The binder covers a largely helical patch on a BadM/Rrf2 family transcriptional regulator from Bacteroidia, where exposed valine, alanine and phenylalanine side chains lie beside a histidine and several lysines. All structures and binding outcomes described here are computed predictions, with no experimental measurement behind them.

Target sequence: MHQVLITFVESKKSTTLFTKETEYALRSLVYIQAQNLNGRKPGVVEISREIESPQFFTAKILHRLVKMGFVDSMKGKNGGFYFDPDKPDLPLKDFITAIEGEKLFSGCGFGLKQCDEDNPCPLHDHYAPIRHALNELTTNQTIQSLAKKAMHGDAIIGLI

Starting minibinder, 93 residues: NPSEEEEQEELDEMLDLFIEIDDLFEEIRDRLDAEPDEEAERILEEFKRERAERMREYQAVVERNDARERRALIRSLAELKSRVRRLLRRLSQ

The binder's first helix supplies most of the interface, running from target Val44 and Val45, past Phe56 and Ala59, to His63 and Lys67. Its second helix reaches target Gln55 and Phe56. Every substitution is in the binder, and each variant is built from and compared with the incumbent, the best design so far.

## Variant 1: I19L and E20I

Together, I19L and E20I have a negative predicted effect. In the first helix, leucine keeps the contacts of binder Ile19 with target Phe56, Ala59, Lys60 and His63, while position 20 loses its salt bridge to target Lys75. Either the altered shape or the lost charge could be responsible.

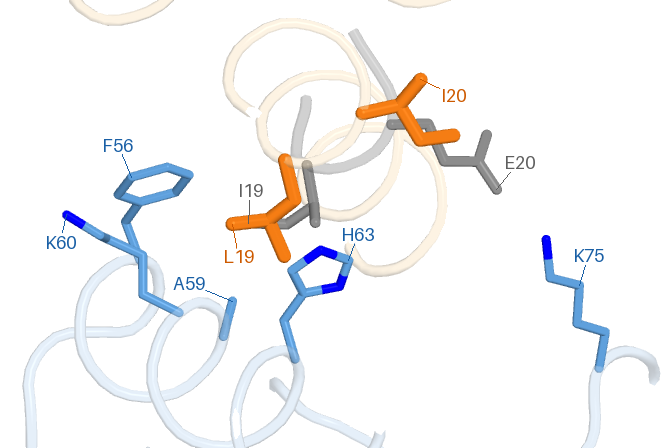
I19L and E20I near target Phe56, Ala59, Lys60, His63 and Lys75, with old side chains gray, new ones orange and target residues blue. These views use one predicted model apiece and draw its polar contacts as dashes; the discussion ignores those that don't recur across predictions.

## Variant 2: I19F and M55L

For I19F with M55L, the predicted effect is negative. Binder Phe19 meets the same residues as isoleucine, and Leu55, in the second helix, still touches target Phe56. A salt bridge appears between binder Glu26 and target Lys67, while binder Asp12 loses contact with target Gly43. The new ring may be too bulky, though its effect is not isolated.

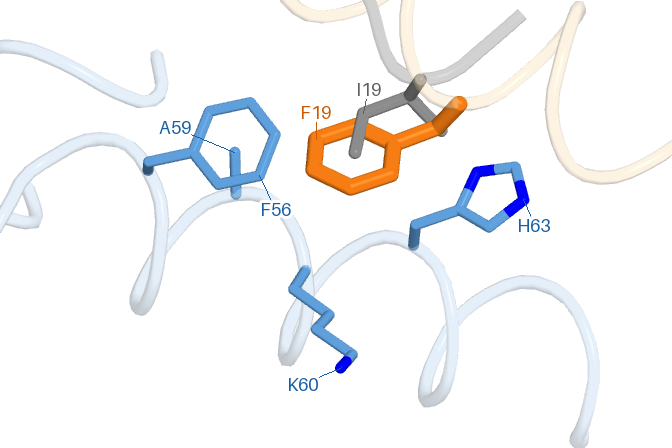
I19F beside target Phe56, Ala59, Lys60 and His63.

## Variant 3: E9R and M55H

E9R and M55H give a positive predicted effect, and both enter the incumbent. Binder Arg9 rests against target Lys77, a loop residue that glutamate only grazes; since arginine and lysine are both positive, attraction between their charges cannot explain the gain. Binder His55 keeps the contact with target Phe56, which now meets binder Tyr58 and leaves Ile19. A cluster of aromatic rings may help, but neither substitution can be credited alone.

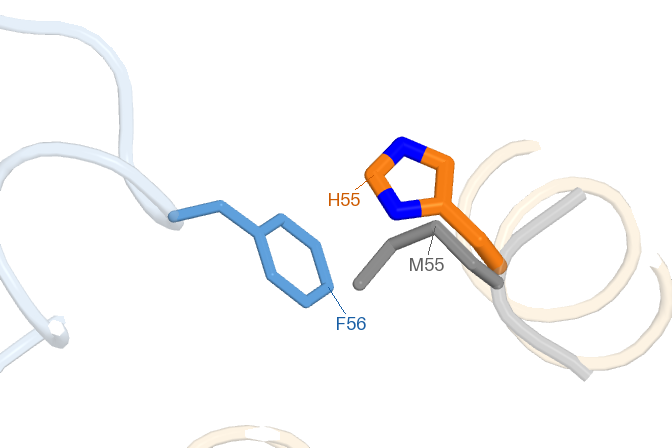
M55H next to target Phe56.

## Variant 4: D12H and D23S

The predicted effect of D12H with D23S is strongly negative, and the binder can no longer be placed reliably. In the incumbent, Asp12 hydrogen-bonds to the backbone of target Val44 and Val45, a job suited to a carboxylate, which readily accepts bonds from backbone NH groups. Binder Asp23 hydrogen-bonds to target His63 and pairs with Lys67. The variant probably disrupts polar anchors at both ends of the patch.

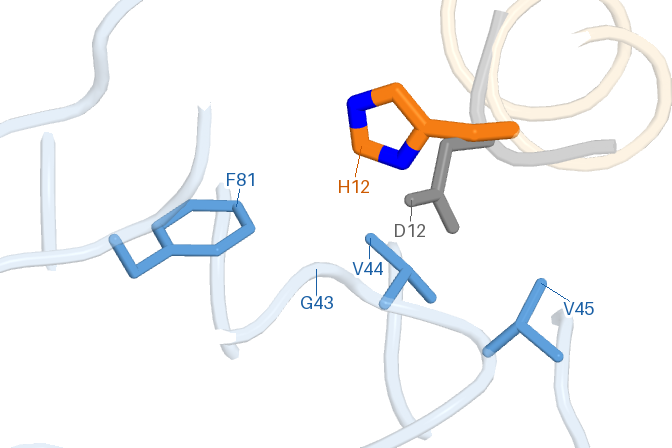
D12H with target Gly43, Val44, Val45 and Phe81.

## Variant 5: L15I and R51Q

L15I with R51Q is predicted to be neutral, so the incumbent stays. Like leucine, binder Ile15 lies against target Val44, Gln55 and Phe56, and position 51 gives up only a glancing contact with that phenylalanine. Binder Asp23 loses its packing against target His63 at no evident cost.

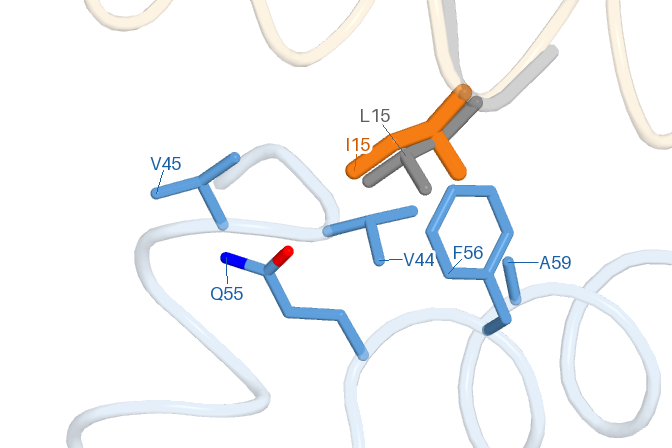
L15I among target Val44, Val45, Gln55, Phe56 and Ala59.

## Variant 6: L11V and Y58L

Combining L11V and Y58L has a negative predicted effect. Binder Val11 still reaches target Val45, and binder Leu58 still meets target Phe56, but leucine cannot make tyrosine's hydrogen bond to target Gln55. That loss is a plausible cause, although the shorter side chain at 11 may contribute.

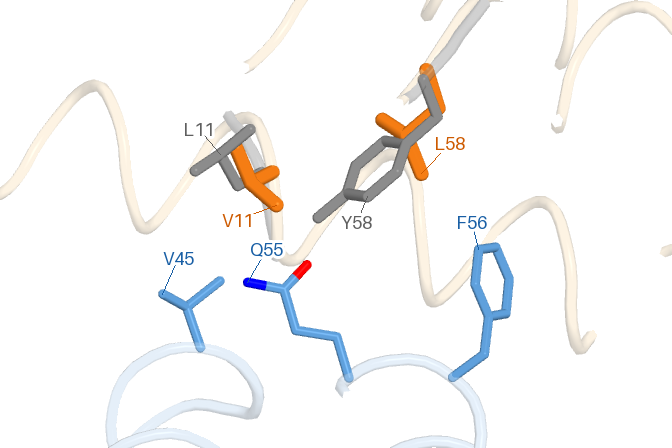
Y58L and L11V with target Val45, Gln55 and Phe56.

## Variant 7: D22S

On its own, D22S has a strongly negative predicted effect. Neither side chain at this first-helix position makes a lasting contact with the target. Binder Asp23 loses its packing against target His63, but that also happens in the neutral variant 5, so the contacts leave this result unexplained.

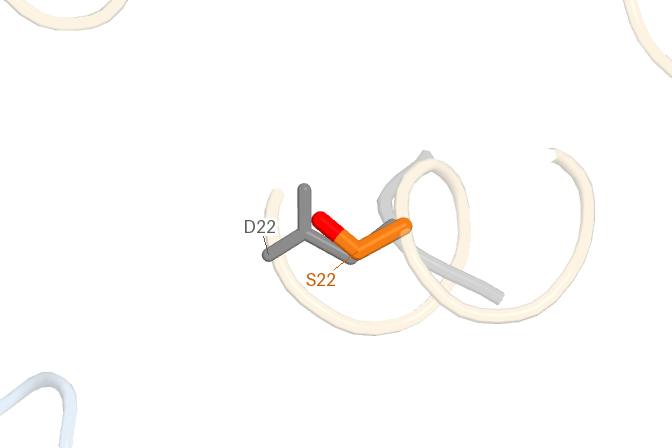
D22S, with no target residue near enough to be drawn.

## Variant 8: D12F and F18T

With D12F and F18T, the predicted effect is strongly negative, and no trustworthy binding arrangement emerges. Phenylalanine cannot reproduce the hydrogen bonds from binder Asp12 to the target backbone. Threonine also offers less nonpolar surface than binder Phe18, which leans on target Phe56 in the incumbent. Both losses may matter.

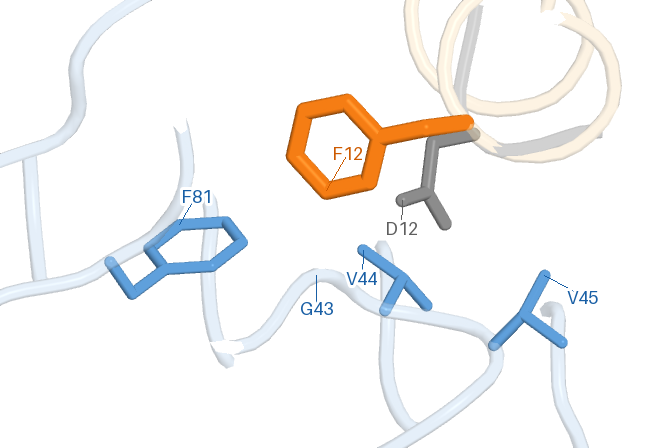
D12F, overlaid on the earlier design's pose, near target Gly43, Val44, Val45 and Phe81.

## Variant 9: I19A and I28V

The pair I19A and I28V has a positive predicted effect and is carried forward. Binder Ala19 keeps target Ala59 and His63 but releases Lys60, while position 28 has no steady target contact before or after. Nearby, binder Glu20 comes to rest on target His63, binder Asp16 loses its salt bridge to target Lys75, and binder Asp23 loses its hydrogen bond to that histidine. A smaller residue at 19 may let the helix settle more comfortably, though a contribution from I28V cannot be excluded.

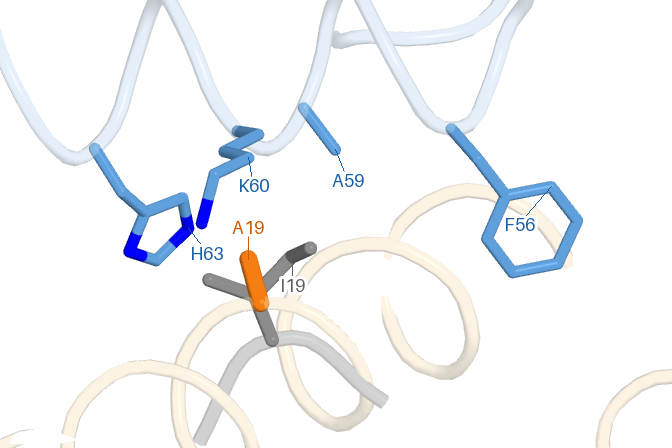
I19A facing target Phe56, Ala59, Lys60 and His63.

## Variant 10: D12L and L15K

D12L and L15K produce a strongly negative predicted effect, leaving the binder's placement uncertain. The carboxylate that holds the target backbone is gone, and lysine brings a charge to the mostly nonpolar site that binder Leu15 fills among target Val44, Gln55 and Phe56.

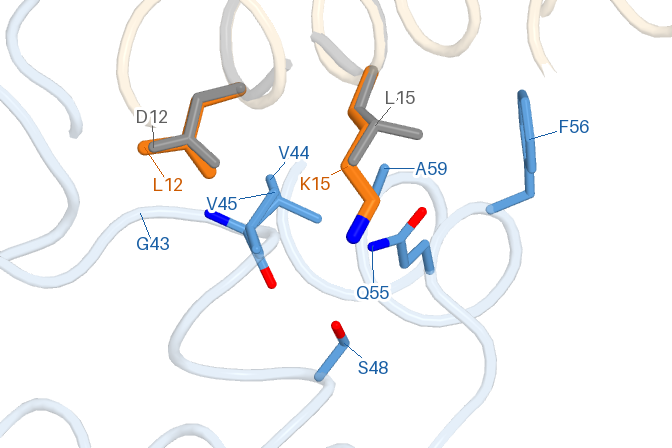
L15K and D12L, overlaid on the earlier design's pose, with target Gly43, Val44, Val45, Ser48, Gln55, Phe56 and Ala59.

## Variant 11: D12L

For D12L alone, the predicted effect is strongly negative, again without a dependable pose. This substitution is therefore sufficient to upset the modelled complex, and the cost of L15K remains unknown. Leucine resembles aspartate in size and branching, which suggests that the site needs the hydrogen bonds to the backbone of target Val44 and Val45.

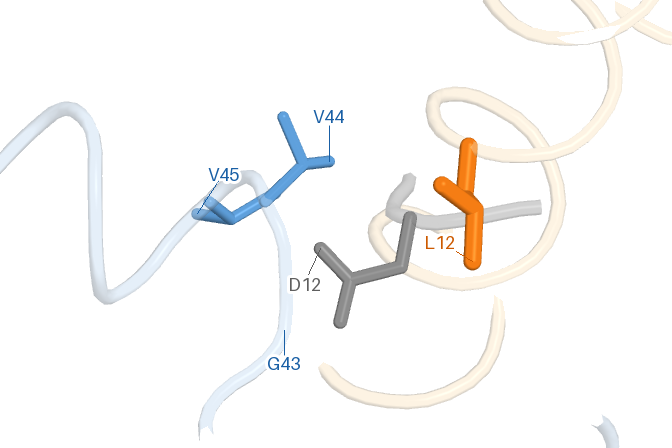
D12L beside target Gly43, Val44 and Val45.

## Variant 12: D16M

D16M has a positive predicted effect and joins the incumbent. Before the change, binder Asp16 touches and hydrogen-bonds to target His63. Methionine stays against that ring and extends to target Val44, Ala59 and Phe81, so its long, flexible side chain probably helps by covering nonpolar surface that aspartate leaves open. Among the accompanying shifts, target His63 loses contact with binder Ala19 and regains its hydrogen bond with binder Asp23.

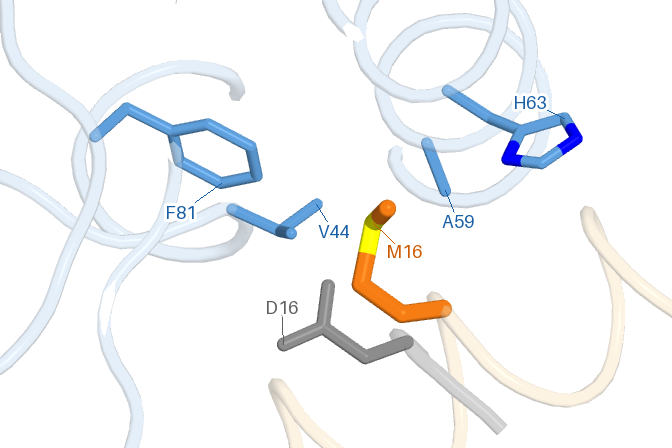
D16M with target Val44, Ala59, His63 and Phe81.

## Variant 13: E20Q and E45A

E20Q and E45A leave the prediction essentially unchanged and are not kept. Binder Gln20 lies against target His63 as glutamate does, and binder position 45, in the second helix, makes no regular target contact. Binder Gln8 loses touch with target Val45. Neither negative charge appears necessary in this incumbent.

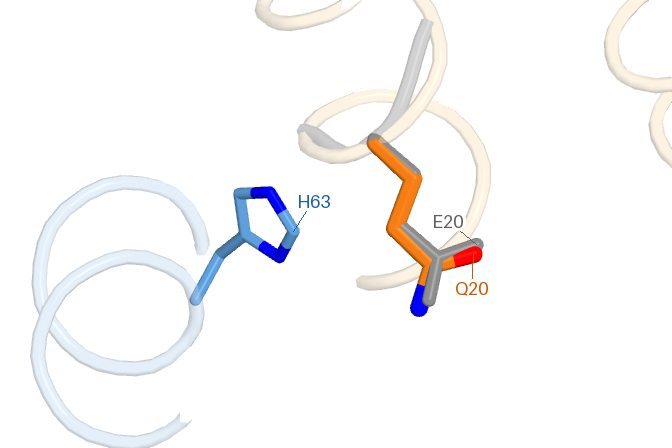
E20Q next to target His63.

## Variant 14: A19L and Y58H

Introducing A19L and Y58H has a strongly negative predicted effect. Binder Leu19 adds target Lys60 and His63 to its contact with Ala59, but binder Met16 loses target Val44, Ala59 and Phe81, as though the larger neighbour displaces it. Binder His58 keeps target Phe56 without the hydrogen bond to Gln55. Target Lys75 gains a salt bridge with binder Glu20 but also lies near the like charge of binder Lys81. Either substitution, or both, could be at fault.

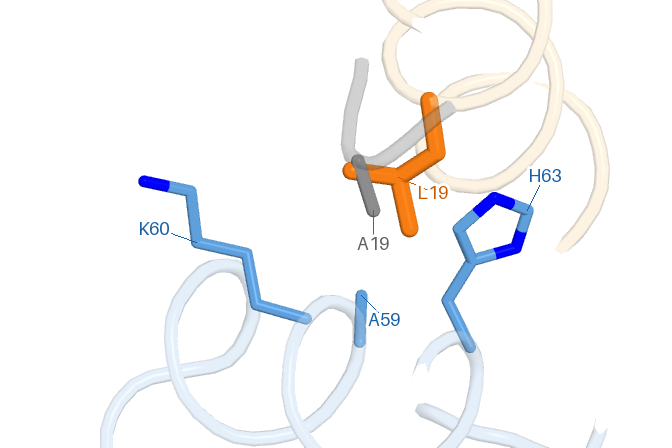
A19L near target Ala59, Lys60 and His63.

## Variant 15: L15M and E20R

The predicted effect of L15M with E20R is negative. Binder Met15 still meets target Val44, Gln55 and Phe56, and binder Arg20 still meets target His63, so the contacts offer no explanation. Arginine may be unwelcome near the target's lysines, or methionine may fit less snugly than leucine.

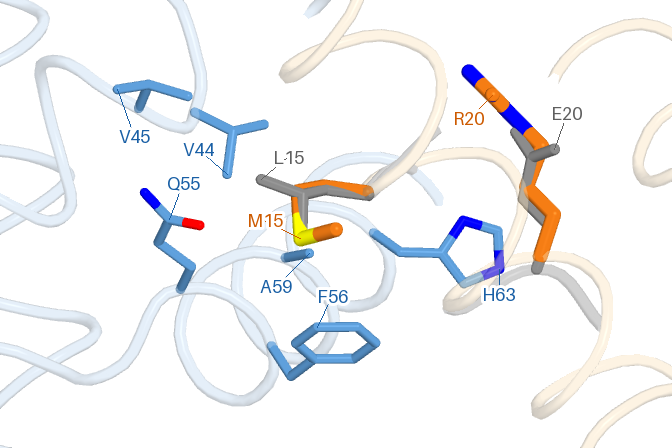
L15M and E20R with target Val44, Val45, Gln55, Phe56, Ala59 and His63.

## The final design

The best design is variant 12, which carries E9R, D16M, I19A, I28V and M55H. Relative to the start, their combined predicted effect is strongly positive, and the interface is modelled with confidence.

Final sequence: NPSEEEEQRELDEMLMLFAEIDDLFEEVRDRLDAEPDEEAERILEEFKRERAERHREYQAVVERNDARERRALIRSLAELKSRVRRLLRRLSQ

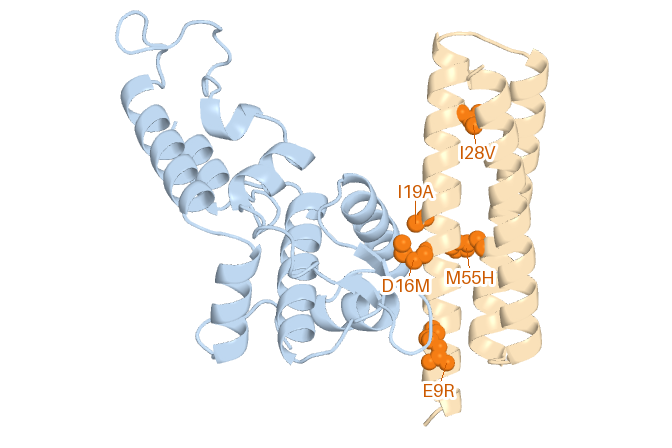
The final complex, with the target pale blue, the binder pale orange and side chains that differ from the start as orange spheres.

## What this target wants from a binder

The predictions favor a nonpolar helix face between polar anchors. At one end, binder Asp12 hydrogen-bonds to the backbone of target Val44 and Val45; at the other, binder Asp23 and Glu27 pair with target Lys67. Between them, the favored binder has leucine or isoleucine at 15, methionine at 16 reaching toward target Phe81, and a small residue at 19. Binder Phe18, His55 and Tyr58 gather around target Phe56, with the tyrosine also hydrogen-bonding to target Gln55.

Single substitutions give the firmest guidance for the binder: keep Asp12, use Met16, and retain Asp22 even though its role is unexplained. Paired substitutions argue more tentatively against bulk at 19, arginine or isoleucine at 20, and replacing the tyrosine at 58.